Q: The target is the Rho-GAP domain of the GTPase-activating protein CdGAPr from Drosophila melanogaster.

Target sequence: CDLSEHLLNSGQDIPMVLRSCAEFIENYGVIDGIYRLSGITSNIQRLRRAFDEERVPDLGNPEMKQDIHAVSSLLKMYFRELPNPLCTYQLYDNFVEAIQVKADEADERLRLMKETVLKLPPPHYRTLKYLAEHLYKVSQHHGRTGMTDKNLAIVWAPNLLRSPALESGGVAALRGVGVQAVVTEYLIRNCHNIF

Starting minibinder: GRKQLIKLIKLLVKEFRKEKRQAKKNAKDEELHKYWEDEAETTMNAAYGVAHQILSDHDLIDRLEEVLFDIFREGKYKEGLKEVEELLN

In silico complex, binder last:
Amino acid sequence: CDLSEHLLNSGQDIPMVLRSCAEFIENYGVIDGIYRLSGITSNIQRLRRAFDEERVPDLGNPEMKQDIHAVSSLLKMYFRELPNPLCTYQLYDNFVEAIQVKADEADERLRLMKETVLKLPPPHYRTLKYLAEHLYKVSQHHGRTGMTDKNLAIVWAPNLLRSPALESGGVAALRGVGVQAVVTEYLIRNCHNIF
Amino acid sequence: GRKQLIKLIKLLVKEFRKEKRQAKKNAKDEELHKYWEDEAETTMNAAYGVAHQILSDHDLIDRLEEVLFDIFREGKYKEGLKEVEELLN
């Protein structure tokens, strides 16, 4: 289901799954490999059914604490399934162009990135802001988790940005996809300045 | 499909290793070192992106990403490529 449609129909400002999973991970998910390691498939599917039925699983439930990676896997799955990715197909080139501004023009890079996120539909803007701030908080625990902002960007980028041209591209198009992680890392690292 | 993805991952791992060797060779030249590290990072991230483009099975994508992390971030090339083949065959 489209993100904007989902939030309009449910009356939510950001997806329930995002708020619930992020809060759980901030409270219980400072563990090795968070967002990199995957949960057990049956647990992921059970949680998915709960959120599809608009029930919030009990965050204090001992069963959830025994498979924390199911929670992080579910959250990535939600964004992966969006028909229009969180950063949108329409603005994909804008994100890429903003990040390609030379490093010694940091003020211009920030300005273009701020301009780009403001072009997002409001539901996408709110959701990306919340997610980026969440991932920033998670990155602060990299000493215990191994998940720096760079490592989080590696595993998150394909769930947030998708190039509409990749299916028809050759080897050169394959390498072009790698810029997605640089965009994602920038959004996480600089979220408090961008949003 | 899956056999195509195995070939693409092997190609990208080969390119990544070449780029990392260039970065190491140029370690004293900050500009060239950064250039080759950035190229390697781009190649690594392309592997994640193409996995998402070719595969639709969420569990398989997640498990493959764990293996790709071992390959690119931990340097477990031979072991990791064997696991890629086992997952996708």
């Amino acid at each position: 289901c489209d993100l904007s449609e989902h939030l309009l129909n449910s009356g939510q400002d950001i997806p329930m799954v995002l708020r619930s999973c992020a809060e759980f991970i901030e409270n219980y998910g400072v563990i090795d490999g968070i967002y990199r390691l995957s949960g057990i498939t049956s647990n992921i599917q059970r949680l998915r059914r709960a959120f599809d039925e608009e029930r919030v699983p009990d965050l204090g439930n001992p069963e959830m604490k025994q498979d924390i990676h199911a929670v992080s896997s579910l959250l990535k799955m939600y964004f992966r399934e969006l028909p229009n990715p969180l950063c949108t197909y329409q603005l994909y080139d804008n994100f890429v162009e903003a990040i390609q501004v030379k490093a010694d023009e940091a003020d211009e890079r920030l300005r273009l990135m701020k301009e780009t996120v403001l072009k997002l539909p409001p539901p996408h803007y709110r959701t990306l802001k919340y997610l980026a701030e969440h991932l920033y908080k998670v990155s602060q625990h990299h000493g215990r988790t191994g998940m720096t902002d760079k490592n989080l960007a590696i595993v998150w980028a394909p769930n947030l940005l998708r190039s509409p041209a990749l299916e028809s591209g050759g080897v050169a198009a394959l390498r072009g996809v790698g810029v997605q992680a640089v965009v994602t890392e920038y959004l996480i690292r600089n979220c408090h300045n961008i949003f | 499909g899956r056999k195509q993805l195995i070939k693409l991952i092997k190609l990208l791992v080969k390119e990544f290793r070449k780029e990392k060797r260039q970065a190491k060779k140029n370690a004293k030249d900050e500009e060239l070192h950064k250039y080759w590290e950035d190229e390697a990072e781009t190649t690594m991230n392309a592997a994640y992106g193409v996995a998402h483009q070719i595969l639709s099975d969420h569990d398989l994508i997640d498990r493959l990403e764990e293996v790709l992390f071992d390959i690119f971030r931990e340097g477990k090339y031979k072991e990791g490529l064997k696991e890629v083949e086992e997952l996708l065959n």

A: All structures and binding effects discussed here are computed predictions, not measurements.

Q: If Glu65Met is made in the binder, would you call the result stronger or weaker?

A: Far weaker, by prediction. In helix 3, Glu65 forms a salt bridge with the target's Lys76, whereas methionine only grazes the target's Ile154 and Val155. Giving up a charge pair for so little probably explains the drop. The starting design remains the template, the sequence on which each candidate is built.

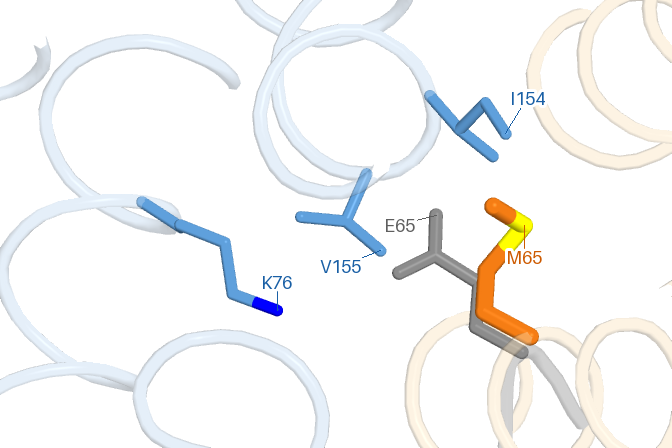
Glu65Met, with the old side chain in gray, the new one in orange, and target residues Lys76, Ile154 and Val155 in blue. Only one of the repeated predictions is pictured each time, with dashes for its possible hydrogen bonds; the discussion ignores those that don't recur across predictions.

Q: Would Val50Pro/Asp62Ser/Glu66Asp tighten or loosen the grip on the target?

A: Loosen it greatly, the prediction says. In the template, Val50 touches the target's Leu174, Asp62 pairs with its Arg80, and Glu66 meets its Leu37 and Ser38. The candidate cannot be placed reliably, so its contacts are unknown. Proline may disrupt helix 2, but no single mutation can be blamed.

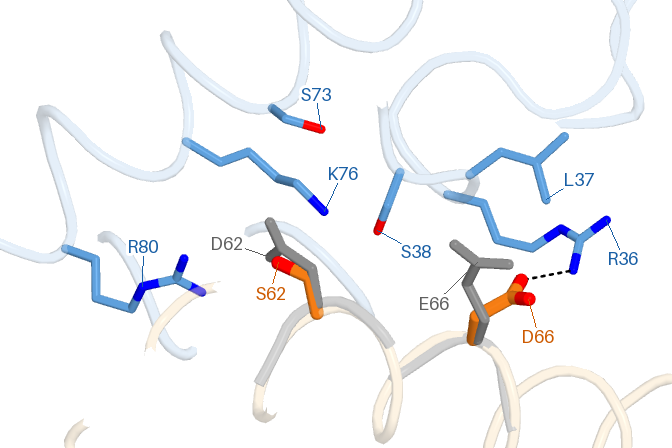
Glu66Asp and Asp62Ser, with target residues including Leu37, Ser38, Lys76 and Arg80.

Q: Does His52Tyr improve binding?

A: No, predicted binding is much worse. His52, in helix 2, rests against the target's Arg80 and Pro158. Tyrosine keeps both contacts and adds a hydrogen bond from its backbone to that arginine, so the contacts do not explain the loss.

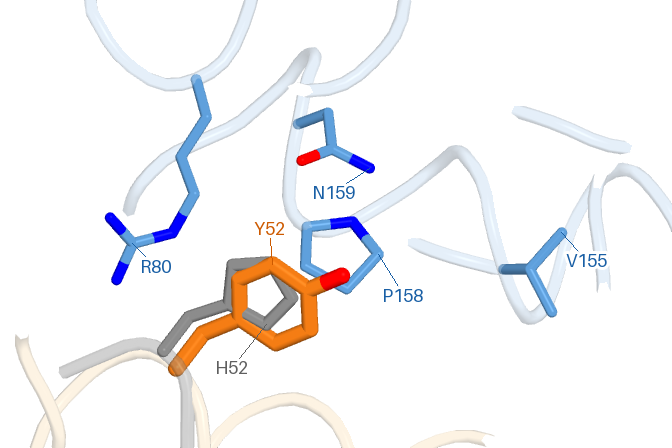
His52Tyr, with target residues Arg80, Val155, Pro158 and Asn159.

Q: Would Glu41Asp be a gain or a loss for binding?

A: A predicted gain. At this helix 2 position, both acids form a salt bridge with the target's Lys150, but the longer glutamate also lies close to the target's Glu185. Aspartate plausibly eases that repulsion, although the binder's Arg73 now sits near the like-charged Lys150. This candidate becomes the template.

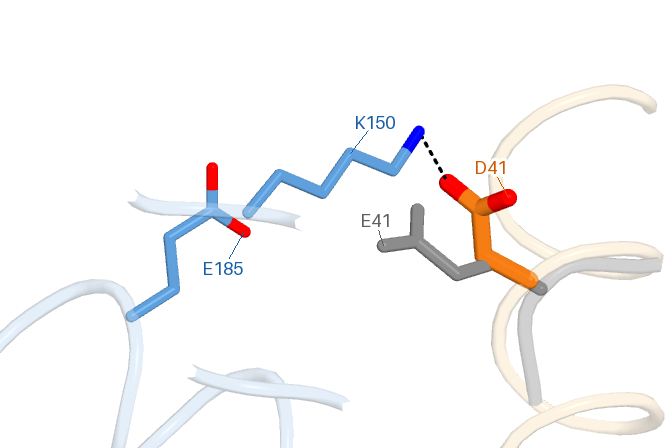
Glu41Asp, with target residues Lys150 and Glu185.

Q: What is your verdict on Leu8Tyr/Thr42Gln/Phe69Tyr: a help, a hindrance, or neither?

A: A help to computed binding. In helix 1, Tyr8 settles against the target's Leu174, which leucine hardly reaches. Gln42 keeps threonine's contacts with the target's Arg175 and Gly178 and adds a hydrogen bond to the Arg175 backbone. In helix 3, Tyr69 retains the target's Arg36 but lets go of its Asn151.

The binder's Leu12, Glu15 and Thr43 also gain contacts, while its Glu66 and Arg73 lose some. A closer fit around the target's Leu174 and Arg175 may be responsible, but the credit belongs to the group. All three mutations enter the template.

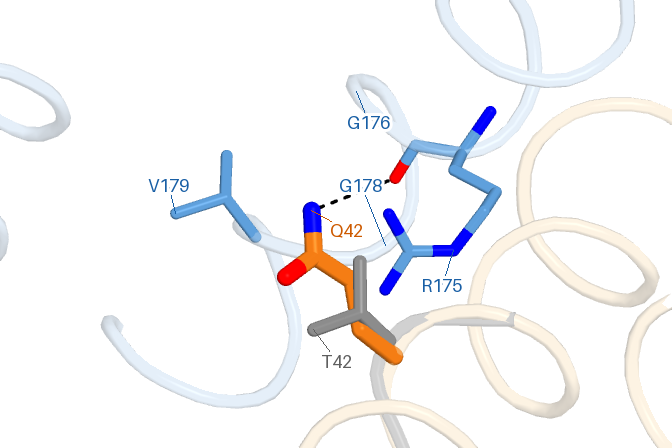
Thr42Gln, with target residues Arg175, Gly176, Gly178 and Val179.

Q: What does Asn45Gly/Tyr69Trp do to affinity?

A: It raises predicted affinity. The larger ring of Trp69 keeps the target's Arg36 and also reaches its Met147 and Asn151. In helix 2, Gly45 gives up most of asparagine's contact with the target's Gly178 and Ala181. Elsewhere, the binder's Leu11 meets target Leu174, and its Asp38 pairs with target Lys150. The broader ring, the room left by glycine, or both could be helping. Both are carried into the template.

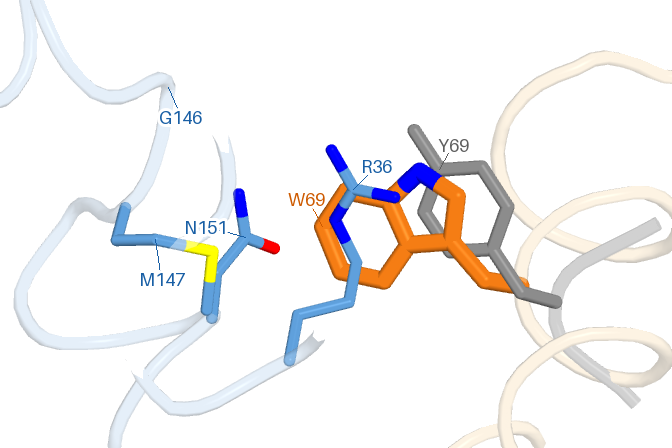
Tyr69Trp, with target residues Arg36, Gly146, Met147 and Asn151.

Q: With Ile54Leu, would you call the binder stronger or weaker?

A: Neither; it is predicted to be comparable. Ile54, in helix 2, touches the target's Leu166, while leucine makes no lasting contact, which suggests that this touch matters little. The template keeps isoleucine.

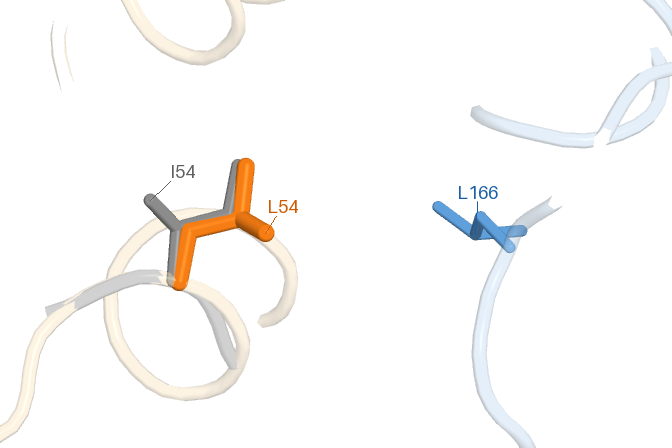
Ile54Leu, with target residue Leu166.

Q: Would Tyr8Arg/Gln42Ile/Gln53Met tighten or loosen the grip?

A: Likely neither, as modelled. Arg8 keeps the target's Leu174 but loses its Leu166. Ile42 replaces the hydrogen bond to target Arg175 with packing. In helix 2, Met53 gives up glutamine's hydrogen bonds to the target's Ser163 and Pro164, lying instead against its Ser163, Ala165 and Val177. New packing may offset the lost bonds, and the template stays.

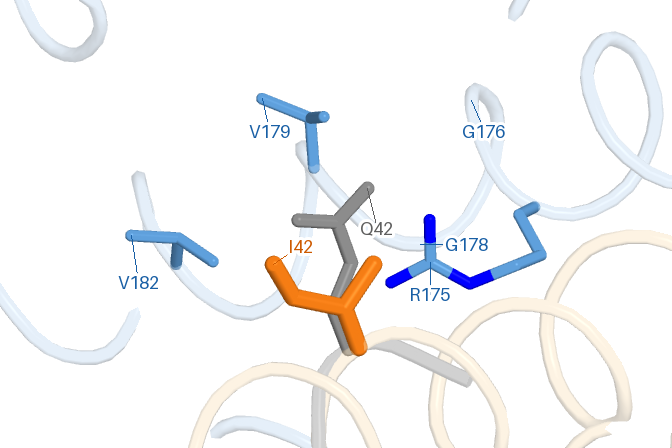
Gln42Ile, with target residues including Arg175, Gly178 and Val182.

Q: Does Glu15Ile improve binding?

A: No, the predicted effect is roughly neutral. Glu15, in helix 1, lies against the target's Val171 and Arg175 without forming a salt bridge, so its charge may be dispensable. Isoleucine keeps only the arginine contact, while the binder's Val50 picks up target Leu174. The mutation is not kept.

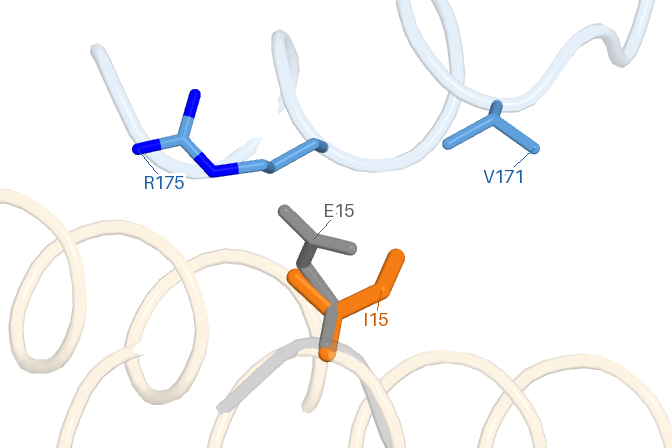
Glu15Ile, with target residues Val171 and Arg175.

Q: Would Gln53Met alone be a gain or a loss?

A: Neither one, by prediction. The hydrogen bonds to the target's loop at Ser163 and Pro164 disappear, and methionine nestles against its Ser163, Leu166 and Val177. This site seems to accept either polar or nonpolar contact. Glutamine stays.

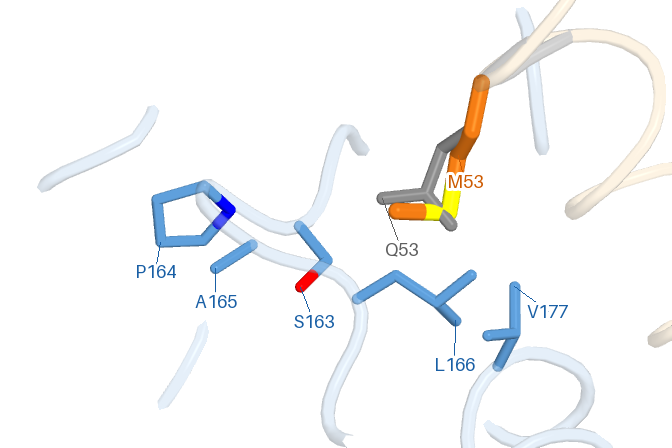
Gln53Met, with target residues Ser163, Pro164, Ala165, Leu166 and Val177.

Q: Is Ile61Val a help, a hindrance, or neither?

A: Neither, really, for computed binding. Ile61, in helix 3, leans on the target's Arg80, and valine, one carbon smaller, scarcely reaches it. That contact appears to contribute little, and the template is unchanged.

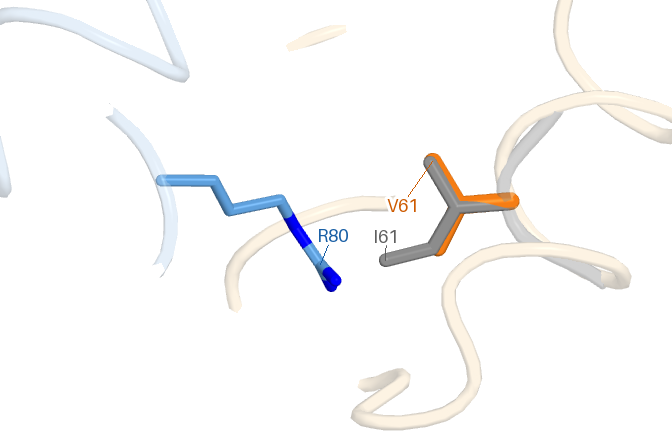
Ile61Val, with target residue Arg80.

Q: What does Tyr8Trp/Arg63Asn do to affinity?

A: It leaves predicted affinity about where it is. Trp8 covers the target's Leu166 and Leu174 as tyrosine does, so the larger ring finds no new partner. Position 63, in helix 3, has no persistent contact with the target in either form. Neither mutation is carried forward.

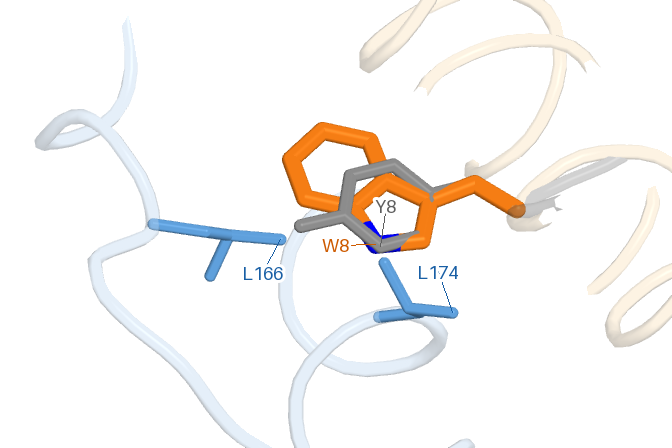
Tyr8Trp, with target residues Leu166 and Leu174.

Q: If Asp41Phe/Asp62His/Glu66His is made, is the binder stronger or weaker?

A: Neither; expected binding is comparable. Phe41 loses the salt bridge to the target's Lys150 but spreads across that lysine and the target's Ile154, Ala181, Val182 and Glu185. In helix 3, His62 keeps target Ser38 but loses the salt bridge to target Arg80, and His66 trades a hydrogen bond to the Ser38 backbone for contact with target Leu37. The phenyl ring may compensate for the polar losses, though the effects cannot be separated. The template stands.

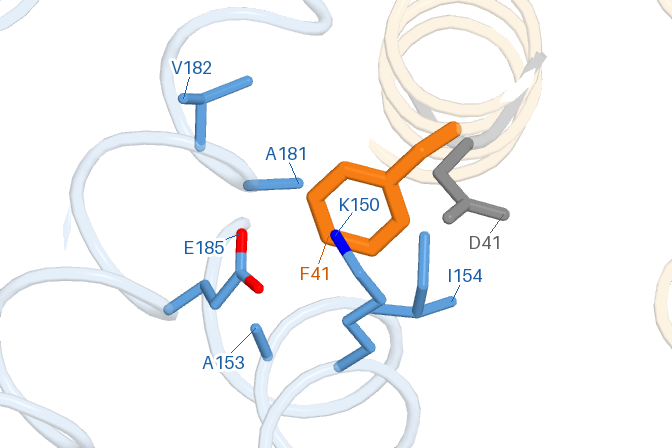
Asp41Phe, with target residues including Lys150, Ile154, Ala181, Val182 and Glu185.

Q: Would Glu39Trp/Ala46Leu/His52Ser tighten or loosen the grip?

A: Loosen it, according to the prediction. All three sit in helix 2. Glu39 holds the target's Arg175 through a salt bridge and a backbone hydrogen bond, whereas tryptophan finds no stable partner. Position 46 shifts from that arginine to the target's Val177 and Gly178, and Ser52 keeps target Pro158 but loses target Arg80. The binder's Leu11, Leu12 and Glu15 also shed contacts. A poorer hold on the two arginines is a plausible cause, and the candidate is set aside.

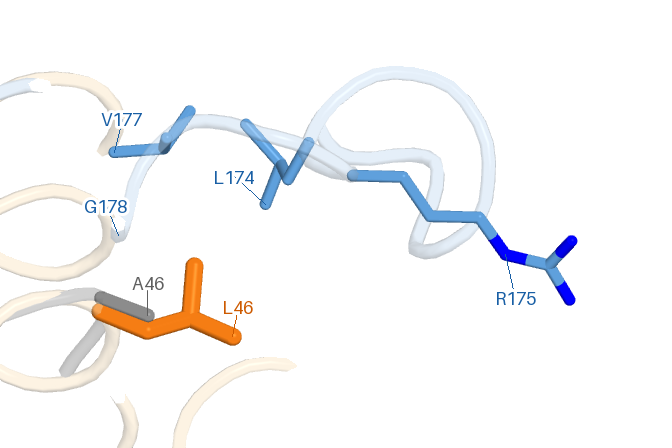
Ala46Leu, with target residues Leu174, Arg175, Val177 and Gly178.

Q: Does Gln53Tyr/His58Tyr improve binding?

A: No, it is modelled as roughly neutral. Tyr53 exchanges glutamine's hydrogen bonds for one to the backbone of target Leu166, and lies against that residue and its neighbor Ala165. In helix 3, Tyr58 still touches the target's Met77, Arg80 and Glu81 but lacks histidine's hydrogen bonds to the latter two. Ring packing may be enough there. The template remains as it is.

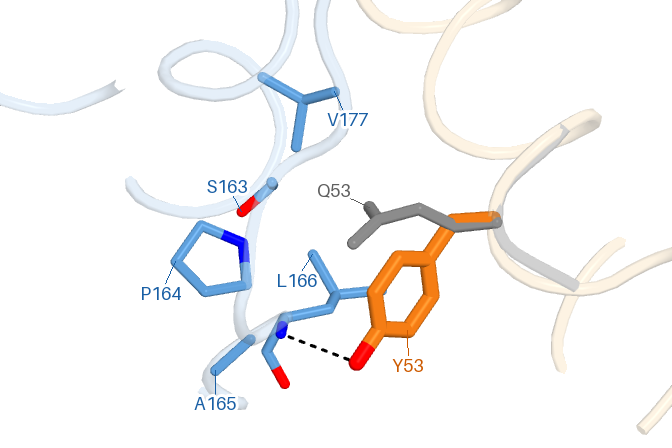
Gln53Tyr, with target residues Ser163, Pro164, Ala165, Leu166 and Val177.

Q: Would Tyr48Met be a gain or a loss?

A: Neither one, in the prediction. Tyr48, in helix 2, covers the target's Ile154 and Val155. Methionine keeps only the isoleucine, but the binder's Trp69 takes up the valine, so this hydrophobic patch probably stays covered. Tyrosine is retained.

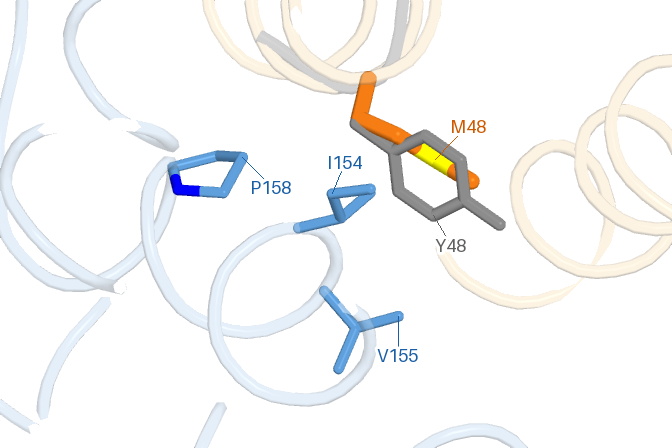
Tyr48Met, with target residues Ile154, Val155 and Pro158.

Q: And your verdict on Glu15Asp/Glu19Asp/Asp41Val: help, hindrance, or neither?

A: A hindrance to predicted binding. In helix 1, Asp19 preserves the salt bridge to the target's Arg175, and Asp15 forms one too, in place of packing against that arginine and target Val171. Val41 touches the target's Lys150 and Ile154 but has no charge to offer. The binder's Asp38 also loses its bridge to that lysine, and its Leu11 and Glu39 each give up an interaction. Leaving the lysine without these acids may hurt, but the candidate with Phe41 tolerates an uncharged residue there, so the cause is uncertain. None is kept.

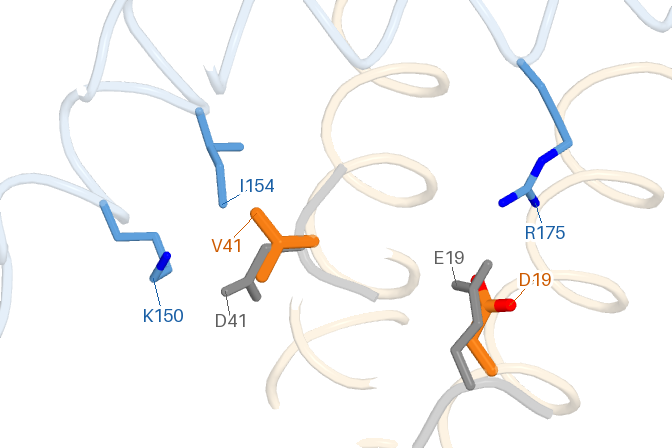
Asp41Val and Glu19Asp, with target residues Lys150, Ile154 and Arg175.

Q: What does Val50Ile do to affinity?

A: It leaves computed affinity essentially alone. Val50, in helix 2, already sits against the target's Leu166 and Val177. Isoleucine also reaches target Leu174, perhaps to little effect because helix 1 already covers it. Valine stays.

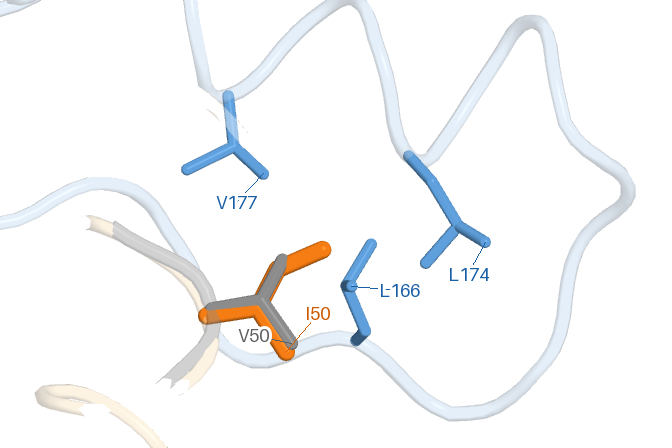
Val50Ile, with target residues Leu166, Leu174 and Val177.

Q: Which design comes out best overall?

A: The template carrying Leu8Tyr/Glu41Asp/Thr42Gln/Asn45Gly/Phe69Trp relative to the start. It is predicted to bind far better than the starting design, and its interface is modelled with confidence.

Its sequence: GRKQLIKYIKLLVKEFRKEKRQAKKNAKDEELHKYWEDEADQTMGAAYGVAHQILSDHDLIDRLEEVLWDIFREGKYKEGLKEVEELLN

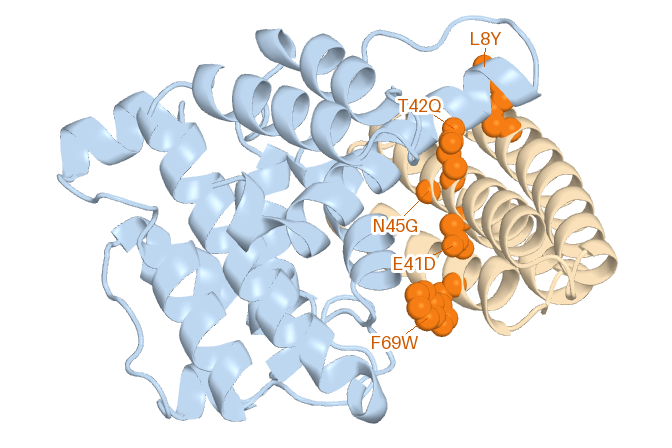
The whole final complex, with the target in pale blue, the binder in pale orange, and side chains that differ from the start as orange spheres.

Q: What does this target want from a binder?

A: The predictions favor acids facing its basic residues: binder Glu19 and Glu39 at target Arg175, and binder Asp38 and Asp41 at target Lys150. Aspartate in place of glutamate at 41 is the only gain traced to one mutation, probably because it avoids the target's Glu185.

They also favor hydrophobic cover, with binder Tyr8, Leu11, Leu12 and Val50 around the target's Leu166 and Leu174, and binder Met44 and Tyr48 over its Ile154. Tyr8 and a hydrogen-bonding Gln42 belong to one favorable group of mutations, and a tiny Gly45 and a broad Trp69 to another. Binder positions 15, 48, 50, 53, 54 and 61 each accept a nonpolar replacement without a clear predicted gain.

Finally, the predictions favor keeping the binder's His52, beside target Arg80 and Pro158, and its Glu65, which pairs with target Lys76 in the starting design. They argue strongly against tyrosine at 52 and methionine at 65. More tentatively, since these come only in combinations, they argue against proline within helix 2, removing the acid at 39, and valine at 41 alongside shorter acids at 15 and 19.